# Fitting a nanobody to a DUF1902 protein

The target, a DUF1902 domain-containing protein from Burkholderiales: MTDGDDDDDGDVAHADDSVPDIIESPLSQQVTRHGVTVRIEIYGDSHDRWILEVVDAENASHVWEEHFETDQQALDEALRALDEEPLEFFGRITQQPLN

The starting nanobody: EVQLVESGGGLVQPGGSLRLSCAASGFFFDKYDGIHWVRRAPGKGEELVARLIRLLGITYYADSVKGRFTISADISKNTAYLQMNSLRVEDTAVYYCARHTLRHRPRRIVFEQEHWGQGTLVTVSS

Backbone model:
């Protein structure tokens, strides 16, 4: 076991495996509007760095370039974006690339 | 014009290893590309096997392959890889490489699923 290879063992991870572990926030959730569901995914590296990803109805990943100090801040931003850009997240199912 | 070509599949015994390659042409991978490996086994739908978002250092692996598969990319060769170790019969599938194109939005990057390769068959059997 060990190293030299990439069999998942101590060389890829220690303690709680790789450091830092990715921790999924319990604030991760689905939001449904007009029969269309998107997924808010919030995960952290256990050092006050929370990453926000929203997967829209066409399975496109929206990934924020900033990290958030709390998972609540990430959720607040996700909800703000869903409210401000509803077509971007909920209405792109049938659209071709914009003109 | 824009193409992804998978290679490296084949017949392998349980416990064996294969390395799949996904060569891009018609465009260059950059740090903003999302790269996915997806597989389709007979009688099953598509399963996301691994995803790499290089800008954020994020990798995802399906539970069924965690610890055995590793996704990576070599930008200088414009190629993504899936290293598959400790292969099992249930890993038998056609493996597809997919690339998301990038769009910029205020404060975020959008990775759209746009291009798929033709697939490479991996068969794991005694």
């Amino acid at each position: 076991m060990t190293d030299g290879d990439d069999d998942d063992d101590g060389d890829v991870a220690h303690a709680d495996d790789s450091v830092p572990d990715i921790i999924e926030s319990p604030l991760s959730q689905q939001v449904t509007r007009h029969g269309v569901t998107v997924r808010i995914e919030i995960y952290g590296d256990s050092h006050d760095r929370w990453i926000l990803e929203v997967v829209d109805a066409e399975n496109a990943s929206h990934v924020w370039e900033e990290h958030f100090e709390t998972d609540q801040q990430a959720l607040d931003e996700a909800l703000r974006a869903l409210d401000e850009e509803p077509l971007e997240f909920f209405g792109r199912i049938t659209q071709q690339p914009l003109n | 014009e824009v193409q992804l070509v998978e290679s490296g599949g084949g017949l392998v015994q349980p416990g064996g290893s294969l390395r799949l390659s996904c060569a891009a042409s018609g465009f260059f991978f950059d740090k903003y590309d999302g790269i996915h490996w997806v597989r389709r086994a007979p009688g099953k739908g598509e399963e996301l096997v691994a995803r790499l978002i290089r800008l954020l250092g994020i990798t995802y692996y399906a539970d069924s392959v965690k610890g055995r598969f590793t996704i990576s990319a070599d930008i200088s060769k414009n190629t993504a890889y899936l290293q598959m170790n400790s292969l099992r019969v249930e890993d038998t599938a056609v493996y597809y490489c997919a690339r998301h194109t990038l769009r910029h939005r205020p404060r975020r990057i959008v990775f759209e699923q746009e291009h798929w390769g033709q697939g490479t068959l991996v068969t794991v059997s005694s």

The nanobody's CDR3 pairs backbone to backbone with the target strand around Ser61 to Glu65 and reaches nearby glutamates, while CDR2 touches target Val63. Numbering is sequential along each chain, and residues not marked as the target's are the nanobody's. All structures and outcomes here are computed predictions, untested by experiment. Each design edits the parent sequence, the best so far.

## CDR3 and the target strand

Problem: Arg107 bonds to the backbone of target Glu65 and forms salt bridges with target Glu66 and Glu77. What does Arg107 to Thr do?

Solution: Predicted affinity decreases, and no reliable pose emerges. Short, neutral threonine probably cannot hold the glutamates.

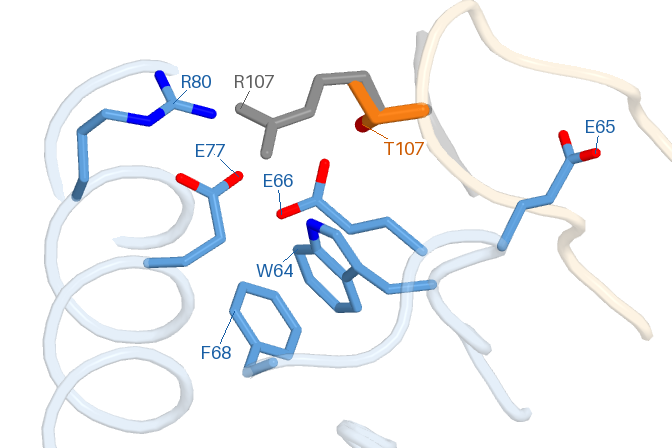
Arg107 to Thr, with the old side chain gray, the new one orange and target residues, including Glu66 and Glu77, blue. Throughout, dashed lines are the polar contacts of just the one model drawn; the text follows the consensus of the predictions, so the two can differ.

Problem: Arg108 lies against target Trp64 and Phe89 and bonds to target His62 and Glu85. What about Arg108 to Asn with Arg107 to Trp?

Solution: The modelled interaction gets weaker, and the placement is uncertain. Losing both charges beside an acidic surface may explain it.

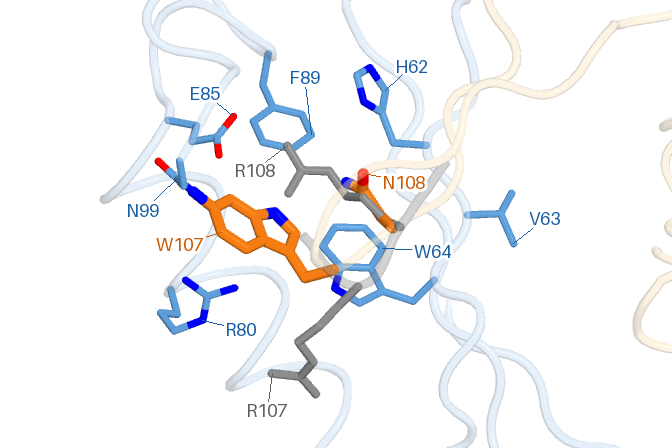
Arg107 to Trp and Arg108 to Asn near target Trp64, Glu85 and Phe89.

Problem: Arg51 in CDR2 grazes target Ser61, while Ile109 pairs with target Val63 and rests on target Glu65. How do Arg51 to His and Ile109 to Leu fare?

Solution: The modelled interface improves, making this the parent sequence. The pose shifts, His51 brushes target Glu53, Leu109 keeps the old contacts, and Glu112 meets target Ala60. Neither edit can take sole credit.

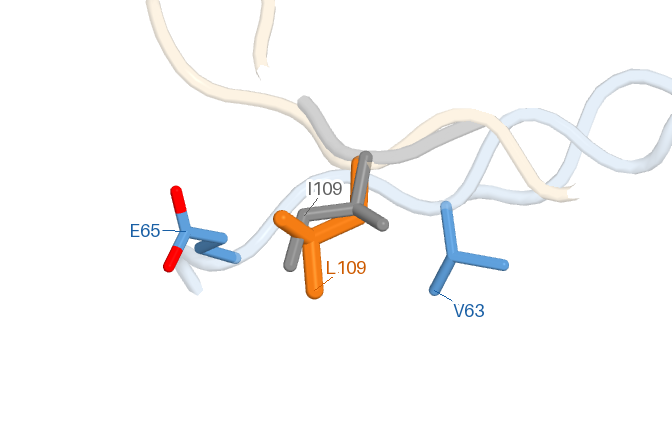
Ile109 to Leu beside target Val63 and Glu65.

Problem: Phe111 pairs with target Ser61 and covers target Val63. What follows from Phe111 to Gly, with Arg108 to Lys beside target Trp64?

Solution: Predicted affinity decreases sharply, with no dependable pose. Glycine may loosen the strand pairing, and lysine lacks arginine's flat packing group.

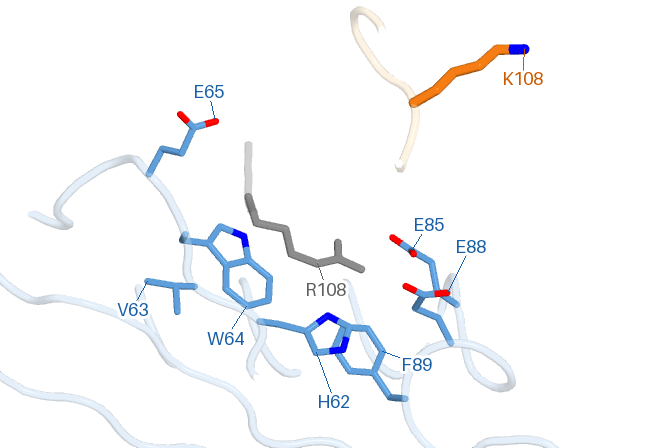
Arg108 to Lys near target His62, Trp64 and Glu85.

Problem: His51 brushes target Glu53, while Arg107, Leu109 and Phe111 line the target strand. What of His51 to Arg, Arg107 to Leu, Leu109 to Arg and Phe111 to Tyr?

Solution: The predicted effect is strongly negative, and the pose is unresolved. Losing Arg107's salt bridges is one plausible cause.

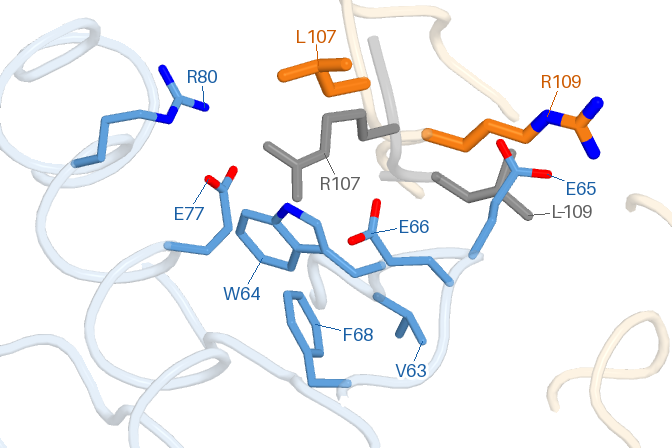
Arg107 to Leu and Leu109 to Arg near target Val63, Glu65 and Glu77.

Problem: Ile58 and Phe111 touch target Val63, while Arg105 and Arg108 pair with target Glu85. What happens with Ile58 to Phe, Arg105 to Asn, Arg108 to Thr and Phe111 to Ser?

Solution: The modelled interface deteriorates greatly, leaving no trustworthy placement. Small side chains at 108 and 111 probably give up too much packing, though no edit is isolated.

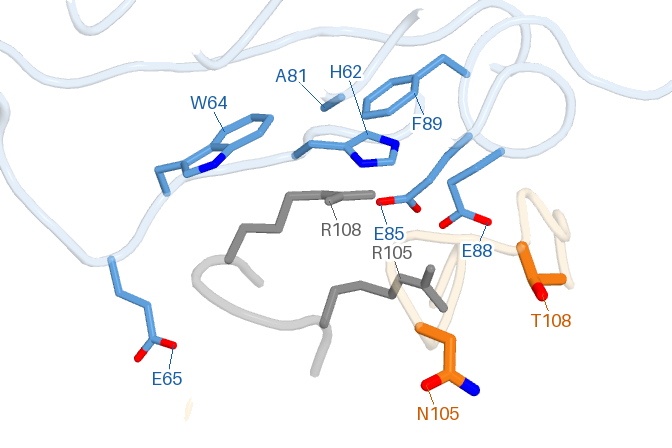
Arg108 to Thr and Arg105 to Asn near target Trp64, Glu85 and Phe89.

## CDR2 and the face of the sheet

Problem: Leu56 rests on target Val63. What does Leu56 to Phe change?

Solution: Predicted affinity increases greatly, and the edit is carried forward. Phe56 spans target Val63 and Glu65, and Ile58 gains packing on target Tyr43 and Glu53. The broader ring seems to seat CDR2 more fully on the sheet.

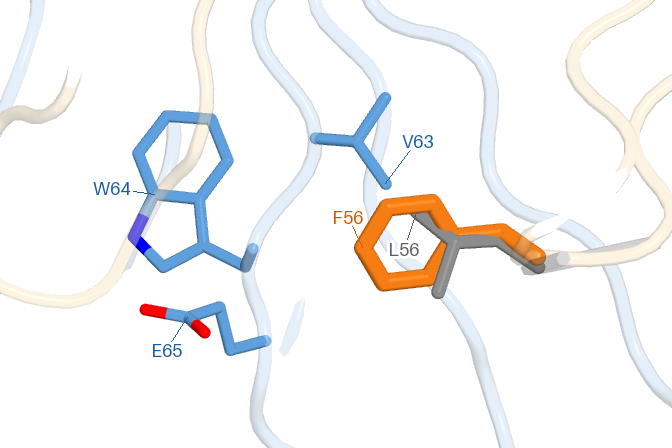
Leu56 to Phe beside target Val63, Trp64 and Glu65.

Problem: His51 now hydrogen-bonds to target Glu53, and Phe28 in CDR1 has no lasting contact. What do His51 to Arg and Phe28 to Thr bring?

Solution: The modelled interaction gets much weaker. Arg51 forms a salt bridge with target Glu53, but Ile58 leaves that residue and Leu48 leaves target Asn59. Arginine may crowd its neighbours, although Thr28 could also contribute.

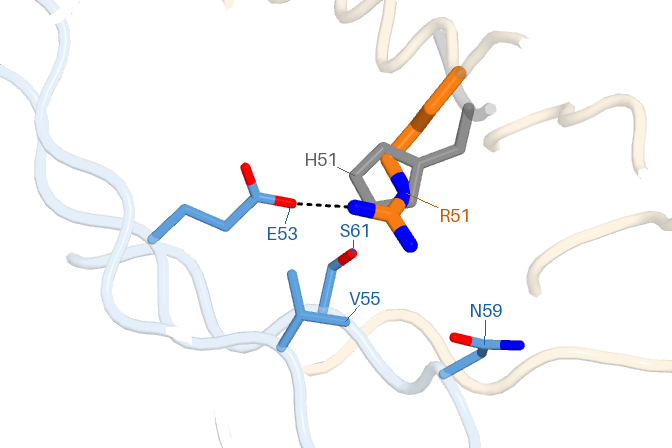
His51 to Arg near target Glu53, Asn59 and Ser61.

Problem: And His51 to Lys alone, facing the same target Glu53?

Solution: The predicted effect is negative. Lys51 bonds to target Glu53 and Ser61 but sits near the like charge of target Arg39. The pose shifts, and although Phe111 gains packing, Phe56, Ile58 and Tyr60 each lose some. A salt bridge apparently cannot repay that disturbance.

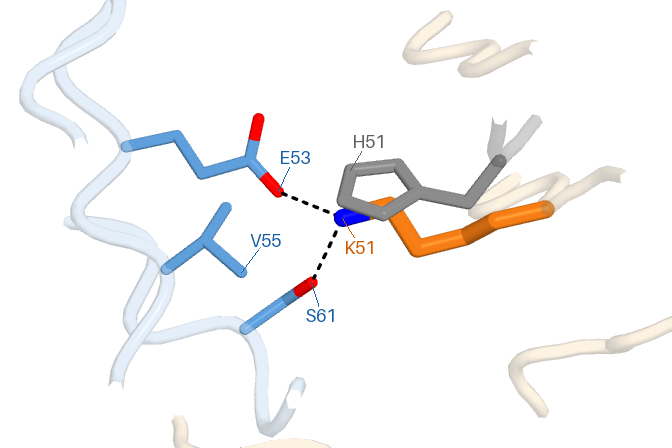
His51 to Lys near target Glu53, Val55 and Ser61.

Problem: Phe56 and Ile58 cover the sheet around target Val63, Arg103 pairs with target Glu88, and Leu55 has no stable partner. What of Leu55 to Ser, Phe56 to Met, Ile58 to His and Arg103 to His?

Solution: Predicted affinity decreases steeply. In a shifted pose, Met56 misses target Glu65, His58 only skims the sheet, and His103 loses the salt bridge. Reduced hydrophobic packing probably contributes.

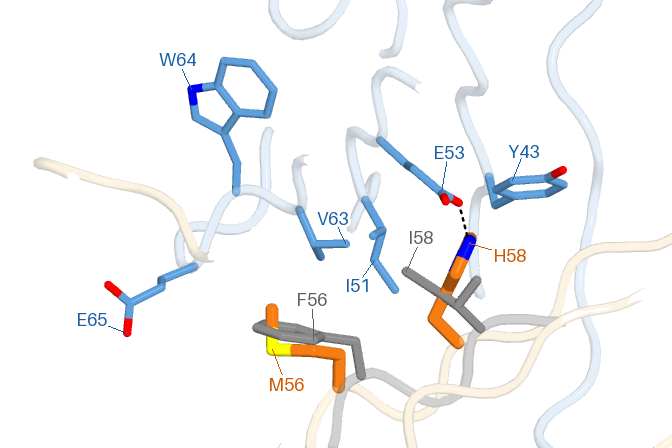
Ile58 to His and Phe56 to Met near target Tyr43, Ile51 and Val63.

## Both loops, from sheet to helices

Problem: Arg105 and Arg108 pair with target Glu85, Phe111 covers target Val63, and His100 makes no steady contact. How do His100 to Ala, Arg105 to Gly, Arg108 to Tyr and Phe111 to Tyr fare?

Solution: The modelled interaction gets stronger, and all four edits enter the parent sequence. Tyr108 lies against target His62, Val63, Trp64 and Phe89 and hydrogen-bonds to target Glu85. Tyr111 keeps the old contacts, while Ala100 and Gly105 have no steady partners. The fit of Tyr108 may outweigh the lost salt bridges, but it is not tested alone.

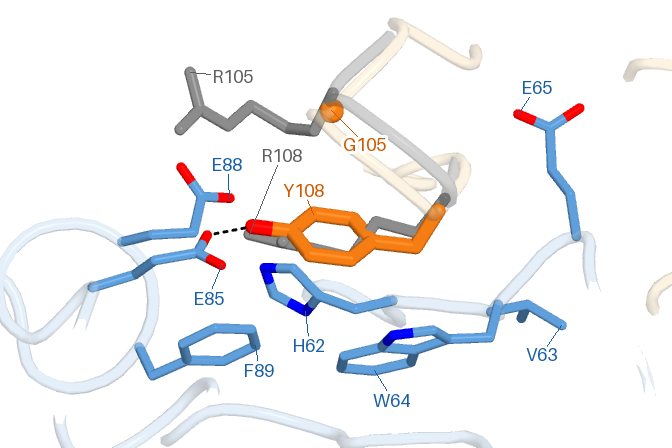
Arg108 to Tyr and Arg105 to Gly near target Trp64, Glu85 and Phe89.

Problem: Thr59 grazes target Tyr43, and Glu112 sits near the like charge of target Glu88. What comes of Thr59 to Val and Glu112 to Lys?

Solution: Predicted affinity is about unchanged, so the parent sequence stays. Val59 remains peripheral, while Lys112 gains a salt bridge with target Glu58 and touches target Ala60. The contacts do not explain the lack of gain.

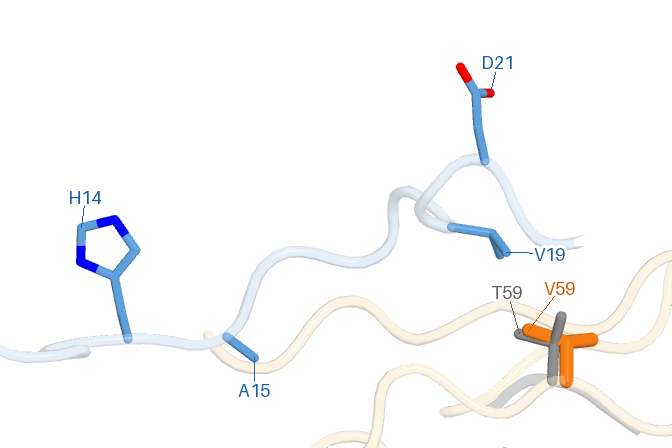
Thr59 to Val with target His14, Ala15, Val19 and Asp21.

Problem: Leu109 rests on target Glu65 and Val110 on target His62. Arg54 skims target Asp7 and Asp8, and Leu52 has no regular partner. What about Leu52 to Ile, Arg54 to Tyr, Leu109 to Ile and Val110 to Ala?

Solution: The modelled interface deteriorates. Tyr54 has no lasting contact, but the strand contacts persist, so the cause is unclear.

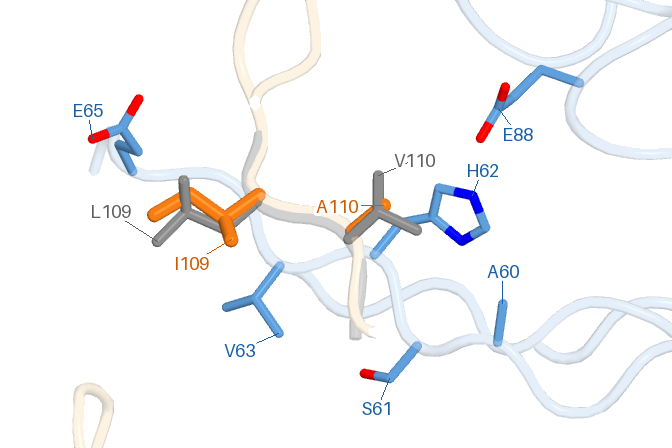
Leu109 to Ile and Val110 to Ala beside target His62, Val63 and Glu65.

Problem: Phe56 and Val110 press on the target strand, Arg107 holds target Glu66 and Glu77, and Gln113 brushes target Asn59. What follows Phe56 to Val, Arg107 to Asn, Val110 to His and Gln113 to Arg?

Solution: The predicted effect is strongly negative, with no convincing pose. Removing both the ring at 56 and the charge at 107 is a likely reason.

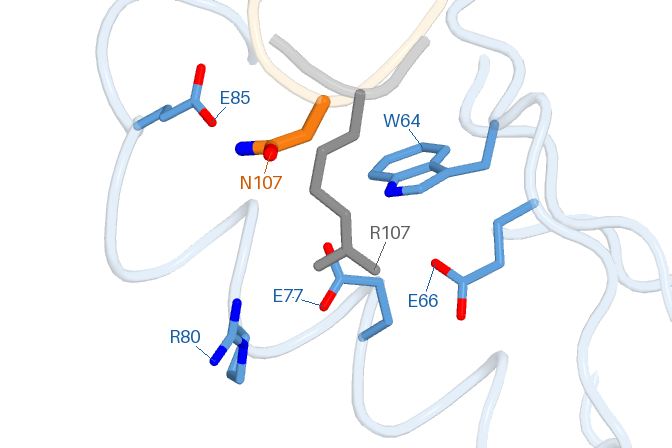
Arg107 to Asn near target Glu66, Glu77 and Arg80.

Problem: Arg103 pairs with target Glu88, and His104 grazes target Glu65. What do Arg103 to Lys and His104 to Tyr do?

Solution: Predicted affinity decreases. Neither new residue holds a contact, and Arg107 loses its packing on target Glu77. Lysine may lack the reach needed at 103.

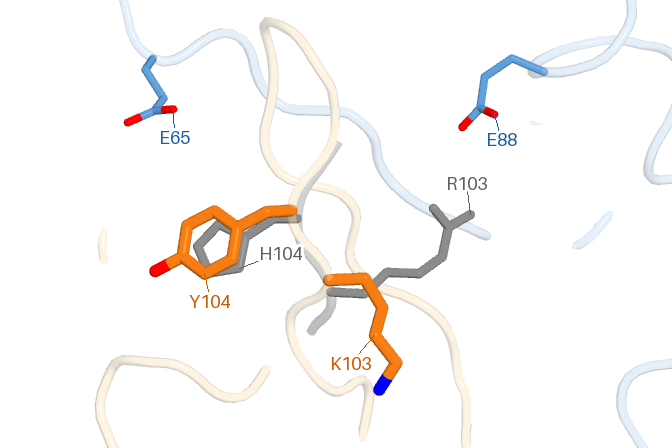
Arg103 to Lys and His104 to Tyr with target Glu65 and Glu88.

Problem: Ile58 covers target Tyr43, Ile51 and Val63, with Thr59 at the rim. Tyr108 bonds to target Glu85, and Glu112 lies near target Glu88. What of Ile58 to Met, Thr59 to Gln, Tyr108 to Phe and Glu112 to Val?

Solution: The modelled interaction gets far weaker, and the pose is uncertain. Losing the tyrosine hydroxyl or isoleucine's branched shape could be responsible.

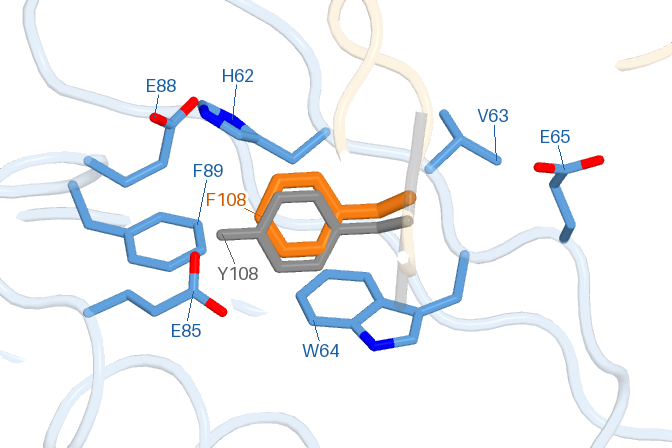
Tyr108 to Phe near target Trp64, Glu85 and Phe89.

Problem: Phe56 spans target Val63 and Glu65, and Arg103 reaches target Glu88. How do Phe56 to Tyr and Arg103 to Asn fare?

Solution: The modelled interface deteriorates severely. Tyr56 keeps only target Val63, Asn103 loses the salt bridge, and Arg107 no longer lies against target Glu77. Either edit may be the cause.

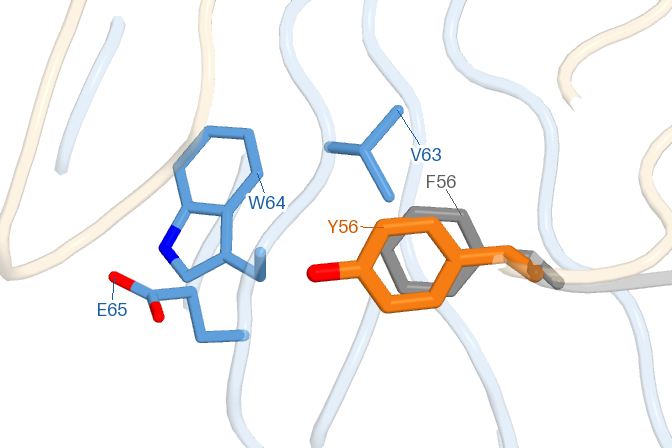
Phe56 to Tyr beside target Val63, Trp64 and Glu65.

## The whole interface

The best design, far ahead of the start in predicted affinity: EVQLVESGGGLVQPGGSLRLSCAASGFFFDKYDGIHWVRRAPGKGEELVAHLIRLFGITYYADSVKGRFTISADISKNTAYLQMNSLRVEDTAVYYCARATLRHGPRYLVYEQEHWGQGTLVTVSS

It carries Arg51 to His, Leu56 to Phe, His100 to Ala, Arg105 to Gly, Arg108 to Tyr, Ile109 to Leu and Phe111 to Tyr.

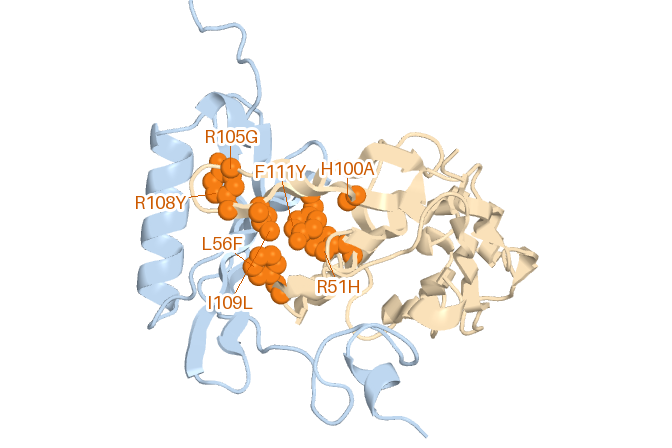
The final complex, with the target pale blue, the nanobody pale orange and the changed side chains as orange spheres.

The predictions favor a CDR3 that pairs with the target strand through positions 107, 109 and 111, with leucine at 109 and an aromatic ring at 111. They favor arginine at 107 for target Glu66 and Glu77, arginine at 103 for target Glu88, and a side chain at 108, such as tyrosine, that both packs against target Trp64 and bonds to target Glu85. In CDR2 they favor histidine at 51, isoleucine at 58 and, most clearly, phenylalanine at 56.

They disfavor long cations at 51, loss of arginine at 103 or 107, and small residues at 108 or 111, though much of this evidence comes from combined edits.